This site on a DUF503 domain-containing protein from Actinomycetota posed a problem of mixed chemistry. Its strands and loops set aromatic and aliphatic side chains beside charged ones, so a nanobody had to cover greasy surface without stranding polar groups. Every structure and binding outcome here was predicted by computation, and none came from an assay.

Target: MFIGVARYEIFIPASGSLKDKRQVLRAISSAVRNKFNVAIAEVDYQDLWQRAAFGVSCVAESGGHCRRVLQEVEKAIARSSLDGAEIVGRSIEVLSFEDLEP

Starting nanobody: QVQLVESGGGLVQPGGSLRLSCVDSRSILSSYINNWYRQAPGKERELVAALSPLGNTAYADSVKGRFTISRDNAKNTVYLQMRDLKPEDTAVYYCNLFLFGRGSYDPWGQGTQVTVSS

The two are predicted to dock like this:
Amino acid sequence: MFIGVARYEIFIPASGSLKDKRQVLRAISSAVRNKFNVAIAEVDYQDLWQRAAFGVSCVAESGGHCRRVLQEVEKAIARSSLDGAEIVGRSIEVLSFEDLEP
Amino acid sequence: QVQLVESGGGLVQPGGSLRLSCVDSRSILSSYINNWYRQAPGKERELVAALSPLGNTAYADSVKGRFTISRDNAKNTVYLQMRDLKPEDTAVYYCNLFLFGRGSYDPWGQGTQVTVSS
Repeated sequence: MFIGVARYEIFIPASGSLKDKRQVLRAISSAVRNKFNVAIAEVDYQDLWQRAAFGVSCVAESGGHCRRVLQEVEKAIARSSLDGAEIVGRSIEVLSFEDLEP
Repeated sequence: QVQLVESGGGLVQPGGSLRLSCVDSRSILSSYINNWYRQAPGKERELVAALSPLGNTAYADSVKGRFTISRDNAKNTVYLQMRDLKPEDTAVYYCNLFLFGRGSYDPWGQGTQVTVSS
């Protein structure tokens, strides 16, 4: 069993408030949840309106499958924003179940 | 250790203009989000403007249409052009880089004082 995790760092153009940001993030989260069987959440920068960090996780039978799913999630994040969240950073890790053992 | 130096502040009358400069000794501005913050006495520091690596901008609602952030990569300098200044714009202005990764911000420098008074 493999676990894929990703952190996507996003710049939010034309945002001027946390209210604007929440609208953008809600649209992104909804688009991702509708297309993919993944967990997605805002994991950093909650007090900033010009940026966000999304954490995304998935499980699959192979590391290659996890990577493919996370790559498609990235494309969906880039496409689902209303005039473009800019992905400014990405970090992807794939772990086997044995790597989680004490 | 301060890696960004702000300048260009001063005393202006309402309706006036100033251009703030922020020089980066590391020549890395184009790789990171460039930010301008301000802090008025007794208030929390607030983001005013941001410029992304691709050149996209974001502005606080209070300054939209009056302030413009820009960058000159050849001079390792980010600017904040302020127009139609108001008394509520009075603050110390700071530039900062987001260096990516959790908790990766530059240390705050001394900033540059902007005072809008008649």

Numbering is sequential along each chain rather than by an antibody scheme. At the start, the binder's CDR2 lay against target Phe11 and Glu86, its framework against Trp49 and Gln50, and its CDR3 near Glu9, Tyr45 and Arg51. In each round a script made changes to the parent, the best design up to then.

## Round 1

Within the binder, I33Y, S52D and Y105L decreased the predicted affinity. No reliable pose emerged. Ile33 in CDR1 and Ser52 in CDR2 had both rested on target Phe11, and Ser52 had hydrogen-bonded to target Glu86, which an aspartate would probably repel. Tyr105 in CDR3 had no stable contact to lose.

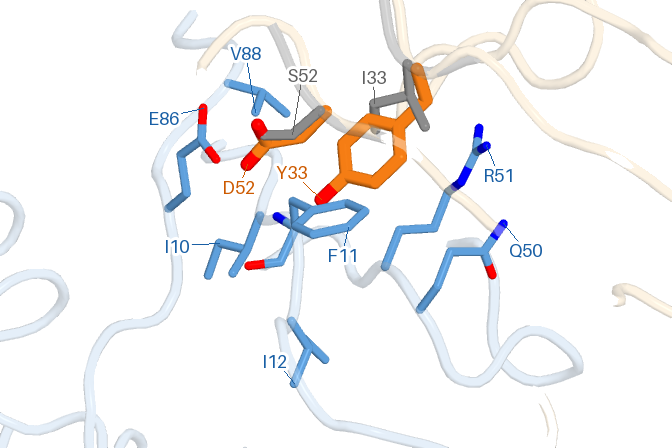
I33Y and S52D overlaid on the parent's pose near target Phe11 and Glu86, with old side chains gray, new ones orange and target residues blue. In every panel, a dashed line is a polar contact in that particular model; the text counts only contacts that most of the models share.

## Round 2

Relative to the parent, L54I, F98P and Y105E made the modelled interaction weaker. The variant could not be placed with confidence. Leu54 in CDR2 had held target Glu86 by packing and a backbone hydrogen bond, while Phe98 in CDR3 had leaned on target Tyr45 and Arg51. Proline may have distorted the base of CDR3.

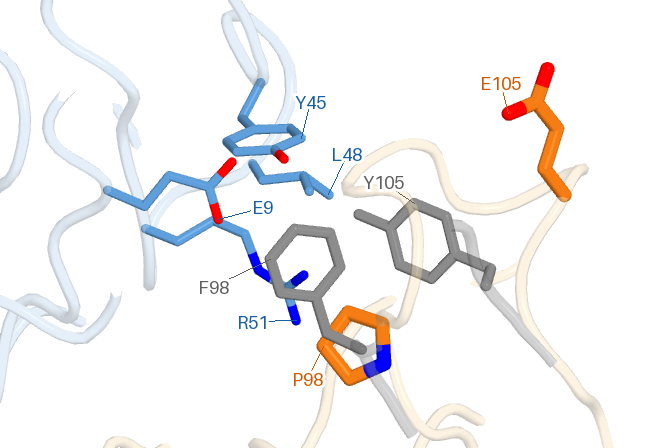
F98P and Y105E overlaid on the parent's pose near target Tyr45 and Arg51.

## Round 3

For S52D, T57I and Y105F, the computation gave weaker binding. The pose was uncertain. Thr57 in CDR2 had bonded to target Ala14 backbone to backbone, which isoleucine could in principle also do, so the new charge beside target Glu86 seemed the likelier cause.

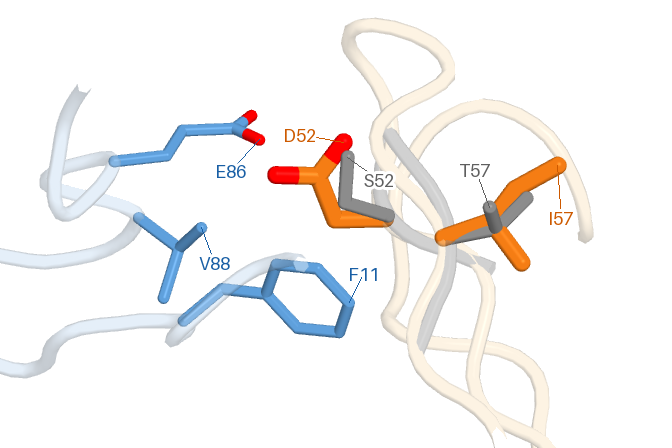
S52D and T57I overlaid on the parent's pose near target Phe11 and Glu86.

## Round 4

The S52N and Y105F variant was predicted to bind less tightly than the parent. Again no dependable pose resulted. Asparagine is neutral and can donate hydrogen bonds, which suggested that size also mattered next to target Phe11 and Glu86, though Y105F could not be excluded.

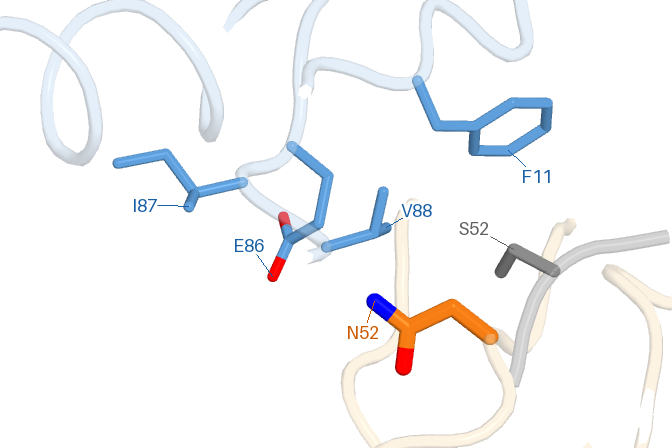
S52N with target Phe11, Glu86 and Val88.

## Round 5

With S52T, N56S and F98A, the binder was expected to bind less avidly. Its placement was unresolved. Like Ser52, Asn56 in CDR2 had touched target Phe11 and hydrogen-bonded to Glu86. Branching at one position and shortening at the other may have upset this shared grip, while Ala98 lacked the ring that had met target Tyr45 and Arg51.

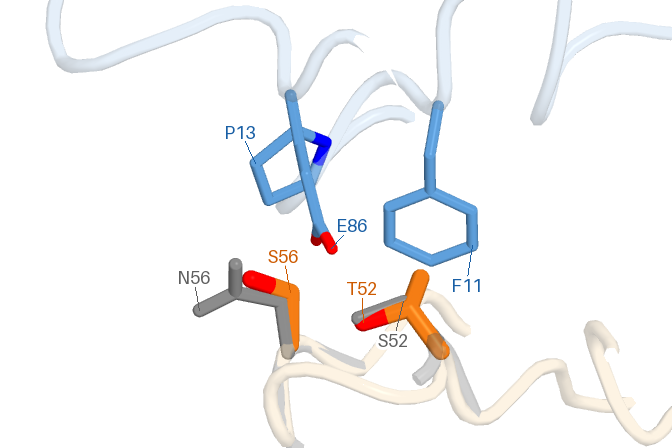
S52T and N56S overlaid on the parent's pose near target Phe11, Pro13 and Glu86.

## Round 6

The Y59S and F98H changes increased the binder's predicted affinity. His98 gave up packing on target Tyr45 but stayed against Arg51 and hydrogen-bonded to it and Gln50, so a polar ring appeared to suit these polar neighbours. Binder Ile33 also gained contact with target Arg51, and binder Phe100 with target Glu9. Position 59 in CDR2 only grazed the target with either residue. This variant became the parent.

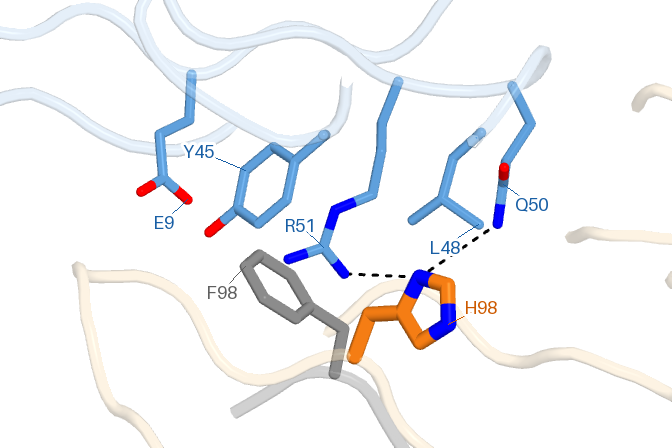
F98H with target Tyr45, Gln50 and Arg51.

## Round 7

Against the new parent, S52P, L54M and T57A made the computed interaction much weaker. No trustworthy pose remained. All three altered CDR2 residues had hydrogen-bonded to target Glu86 or Ala14. Proline removed the hydroxyl at 52 and may also have bent the loop.

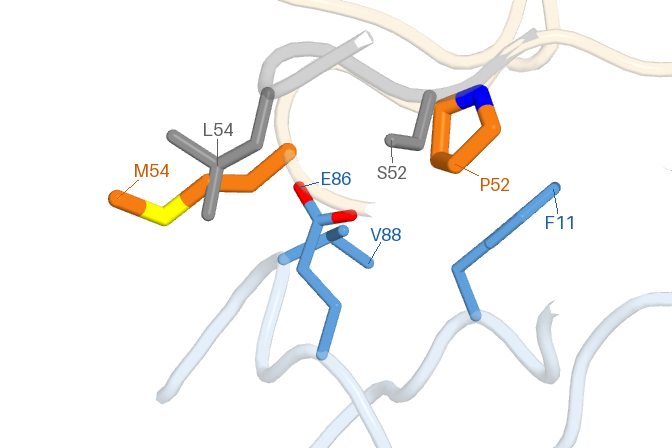
L54M and S52P overlaid on the parent's pose near target Phe11 and Glu86.

## Round 8

Computed binding was essentially unaltered by L54A and R102P. Ala54 kept both the packing and the backbone bond to target Glu86, suggesting that neither needed a long side chain. In CDR3, Pro102 settled against target Arg7, which the like-charged Arg102 had only brushed. The parent was retained.

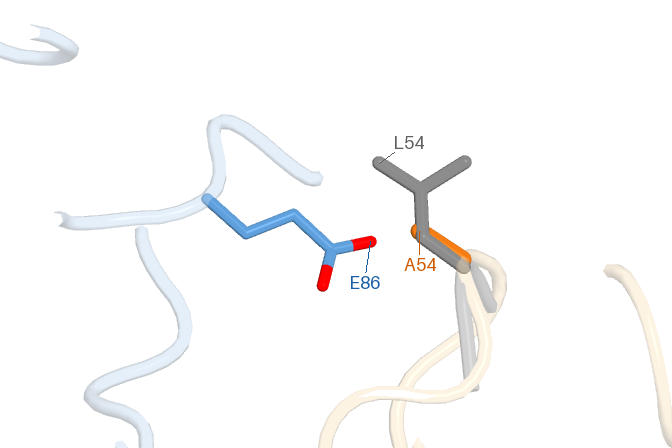
L54A with target Glu86.

## Round 9

The L54R, T57W and F100P variant bound more tightly than the parent in the model. Arg54 added a salt bridge to its predecessor's contacts with target Glu86, a plausible source of the gain. Pro100 in CDR3 kept target Val88 but left Glu9. Binder His98 now hydrogen-bonded to target Glu9 and Tyr45, and binder Ala58 met target Pro13, although binder positions 57 and 64 lost their bonds to target Ala14. All three changes were carried forward.

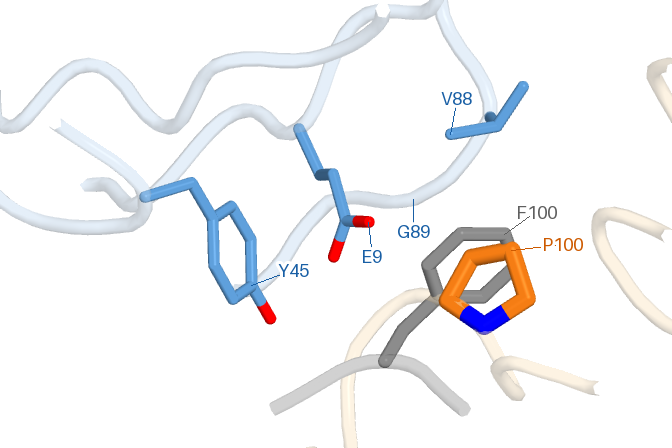
F100P with target Glu9, Tyr45 and Val88.

## Round 10

With R54A and H98S, the modelled binder held the target less avidly. Ala54 could not form the salt bridge to target Glu86, and Ser98 replaced the histidine's bonds to target Glu9 and Tyr45 with a bond to Arg51. Binder Ala58 and Pro100 also lost their packing. Either change could have been responsible.

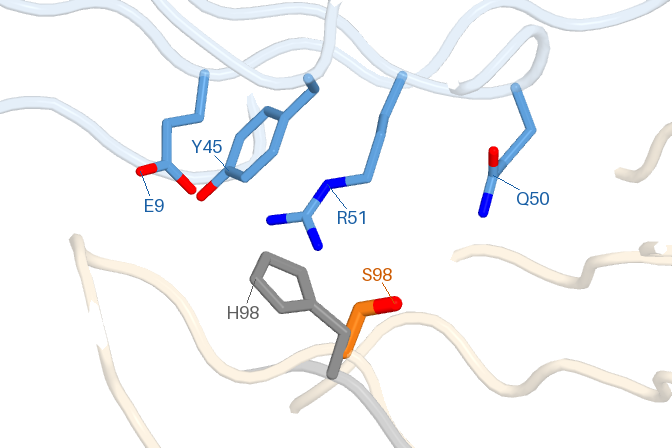
H98S with target Glu9, Tyr45 and Arg51.

## Round 11

Together, R54M, S59P and G101D sharply decreased the predicted affinity. The complex had no credible pose. Methionine removed the charge paired with target Glu86, and proline constrained the backbone at 59. Gly101 in CDR3 had bonded through its backbone to target Glu9, where aspartate probably brought unwelcome negative charge.

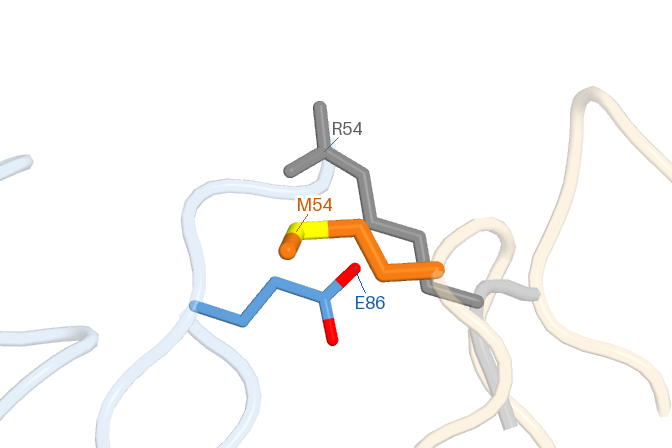
R54M with target Glu86.

## Round 12

Relative to the parent, A58F, S59N and P100R made the predicted interaction far weaker. The binder's position was left undetermined. Ala58 in CDR2 had fitted against target Pro13, where a phenyl ring may have been too large. Arg100 put a long, charged side chain where proline had met the nonpolar target Val88.

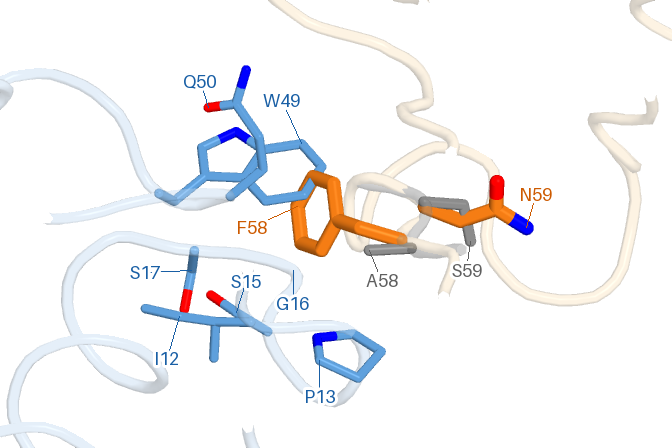
A58F and S59N overlaid on the parent's pose near target Pro13, Ser15 and Trp49.

## Round 13

The computation gave much weaker binding for S52T, W57Y and G101Y. No convincing pose was found. Trp57 had only skimmed target Phe11 and Pro13, so crowding at the other positions seemed more likely: an added methyl beside target Glu86, and a ring where glycine had approached target Glu9.

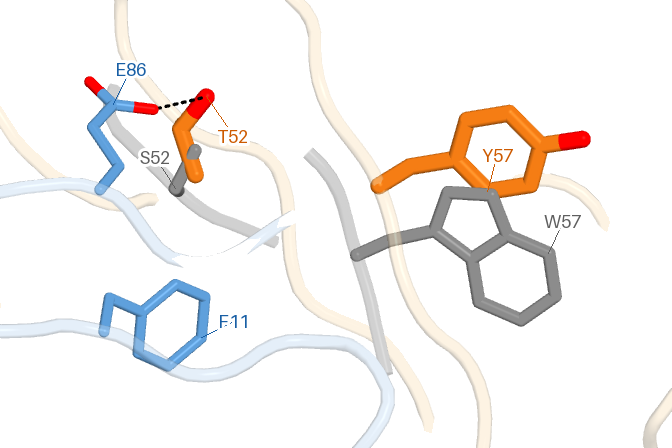
S52T and W57Y with target Phe11 and Glu86.

## Round 14

The Y32N, H98S and R102P variant was predicted to bind more tightly than the parent. Ser98 traded the histidine's bonds to target Glu9 and Tyr45 for a bond to Arg51, and Pro102 packed against target Arg7. Binder Trp57 restored the backbone bond to target Ala14, binder Ala58 shifted from target Pro13 to Ala14 and Ser15, and binder Pro100 left target Val88.

Position 32 in CDR1 made no stable contact before or after. H98S and R102P had each appeared earlier without a gain, so the benefit apparently depended on context or on an indirect effect of Asn32. This variant became the parent.

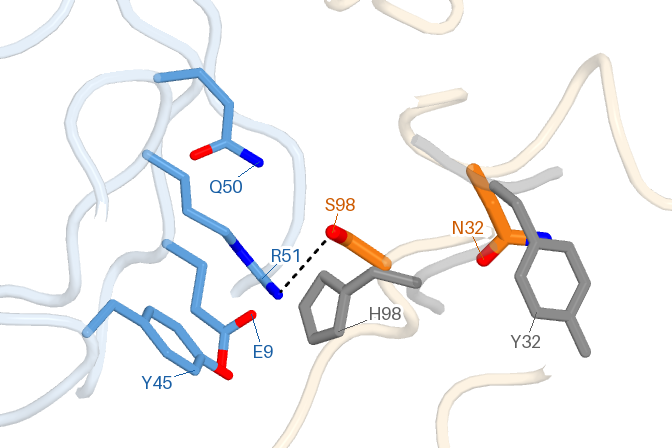
H98S and Y32N with target Glu9, Tyr45 and Arg51.

## Round 15

With L51F, N56L and L99F, the binder was expected to bind less avidly. Leu56 still packed on target Phe11 and Pro13 but could not hydrogen-bond to Glu86, the most evident cost. Phe51 in CDR2 remained peripheral, Phe99 in CDR3 kept the backbone bond to target Arg51, and binder Ala58 exchanged target Ser15 for Pro13.

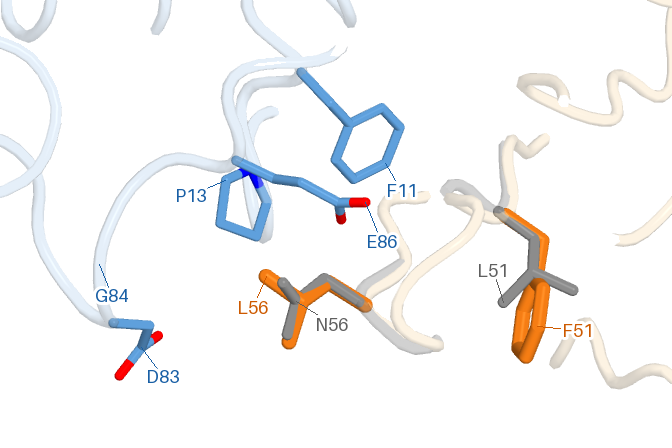
N56L and L51F with target Phe11, Pro13 and Glu86.

## Round 16

Within the binder, S52N and A58P greatly decreased the computed affinity. The pose could not be established. Asparagine again enlarged the side chain next to target Phe11 and Glu86, while proline may have disturbed the backbone where Ala58 had lain along target Ala14 and Ser15.

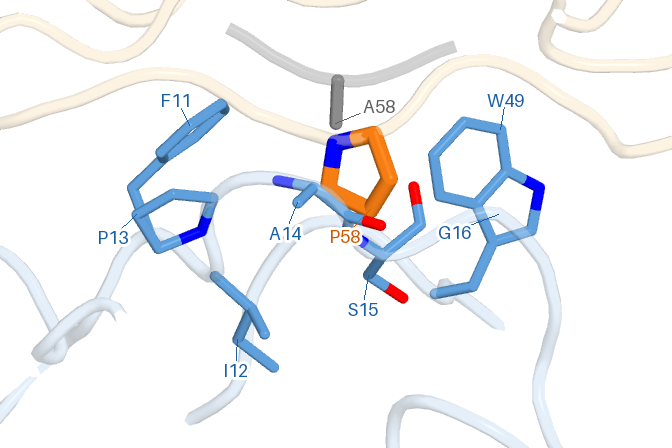
A58P overlaid on the parent's pose near target Pro13, Ala14 and Ser15.

## Round 17

Compared with the parent, S98L and P102A made the modelled interaction far weaker. No reliable arrangement emerged. Leucine could not replace the serine's side-chain hydrogen bonding near target Arg51, and alanine lacked the ring that had rested on target Arg7, which may have loosened CDR3.

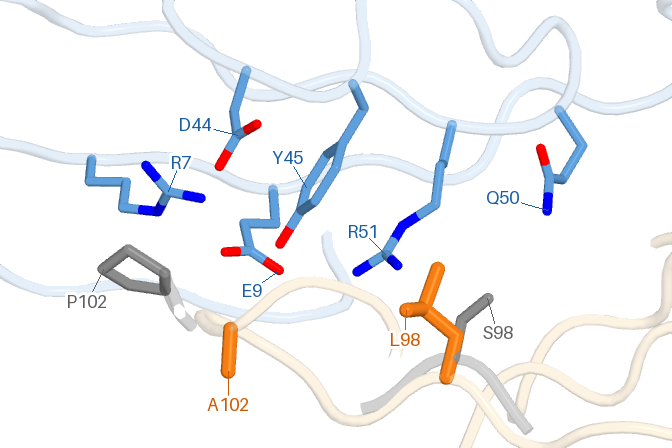
P102A and S98L overlaid on the parent's pose near target Arg7 and Arg51.

## What the predictions favored

The best design came from round 14 and carried Y32N, L54R, T57W, Y59S, F98S, F100P and R102P. It was predicted to bind far better than the start, with a confidently modelled interface.

Final nanobody: QVQLVESGGGLVQPGGSLRLSCVDSRSILSSNINNWYRQAPGKERELVAALSPRGNWASADSVKGRFTISRDNAKNTVYLQMRDLKPEDTAVYYCNLSLPGPGSYDPWGQGTQVTVSS

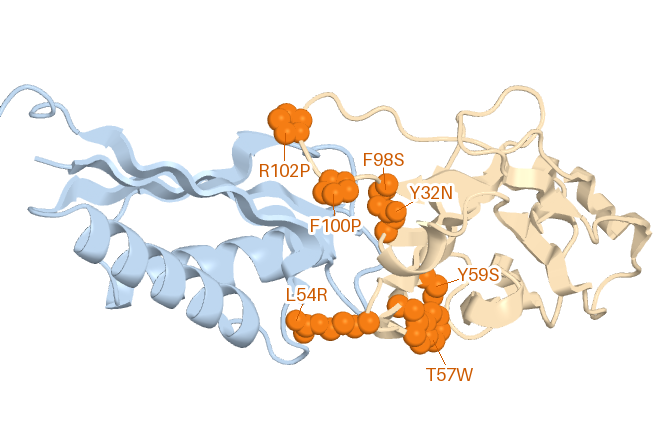
The whole final complex, with the target pale blue, the binder pale orange and side chains that differ from the start as orange spheres.

No change was tested alone, so these preferences are inferences. The predictions favored covering target Phe11 with binder Ile33, Ala50, Ser52 and Asn56, with the last two also hydrogen-bonding to target Glu86. Every variant that replaced Ser52 lost its pose. Arginine was the favored residue at binder position 54, although the final model showed only packing and a backbone bond to target Glu86, without the salt bridge.

Along the target loop from Ala14 to Gly16, the models favored backbone bonds from binder Trp57 and Asp61 and a small Ala58. Framework Leu47 and Ala60 covered target Trp49 and were never varied. In CDR3, the models favored histidine or serine at 98 beside target Arg51, glycine at 101 for a close approach to target Glu9 and Tyr45, and, in the final setting, proline at 102 against target Arg7.

The changes to avoid, on these predictions, were acidic side chains facing target Glu9 or Glu86, added bulk at binder positions 52, 58 or 101, and nonpolar replacements for the hydrogen-bonding residues at 56 and 98.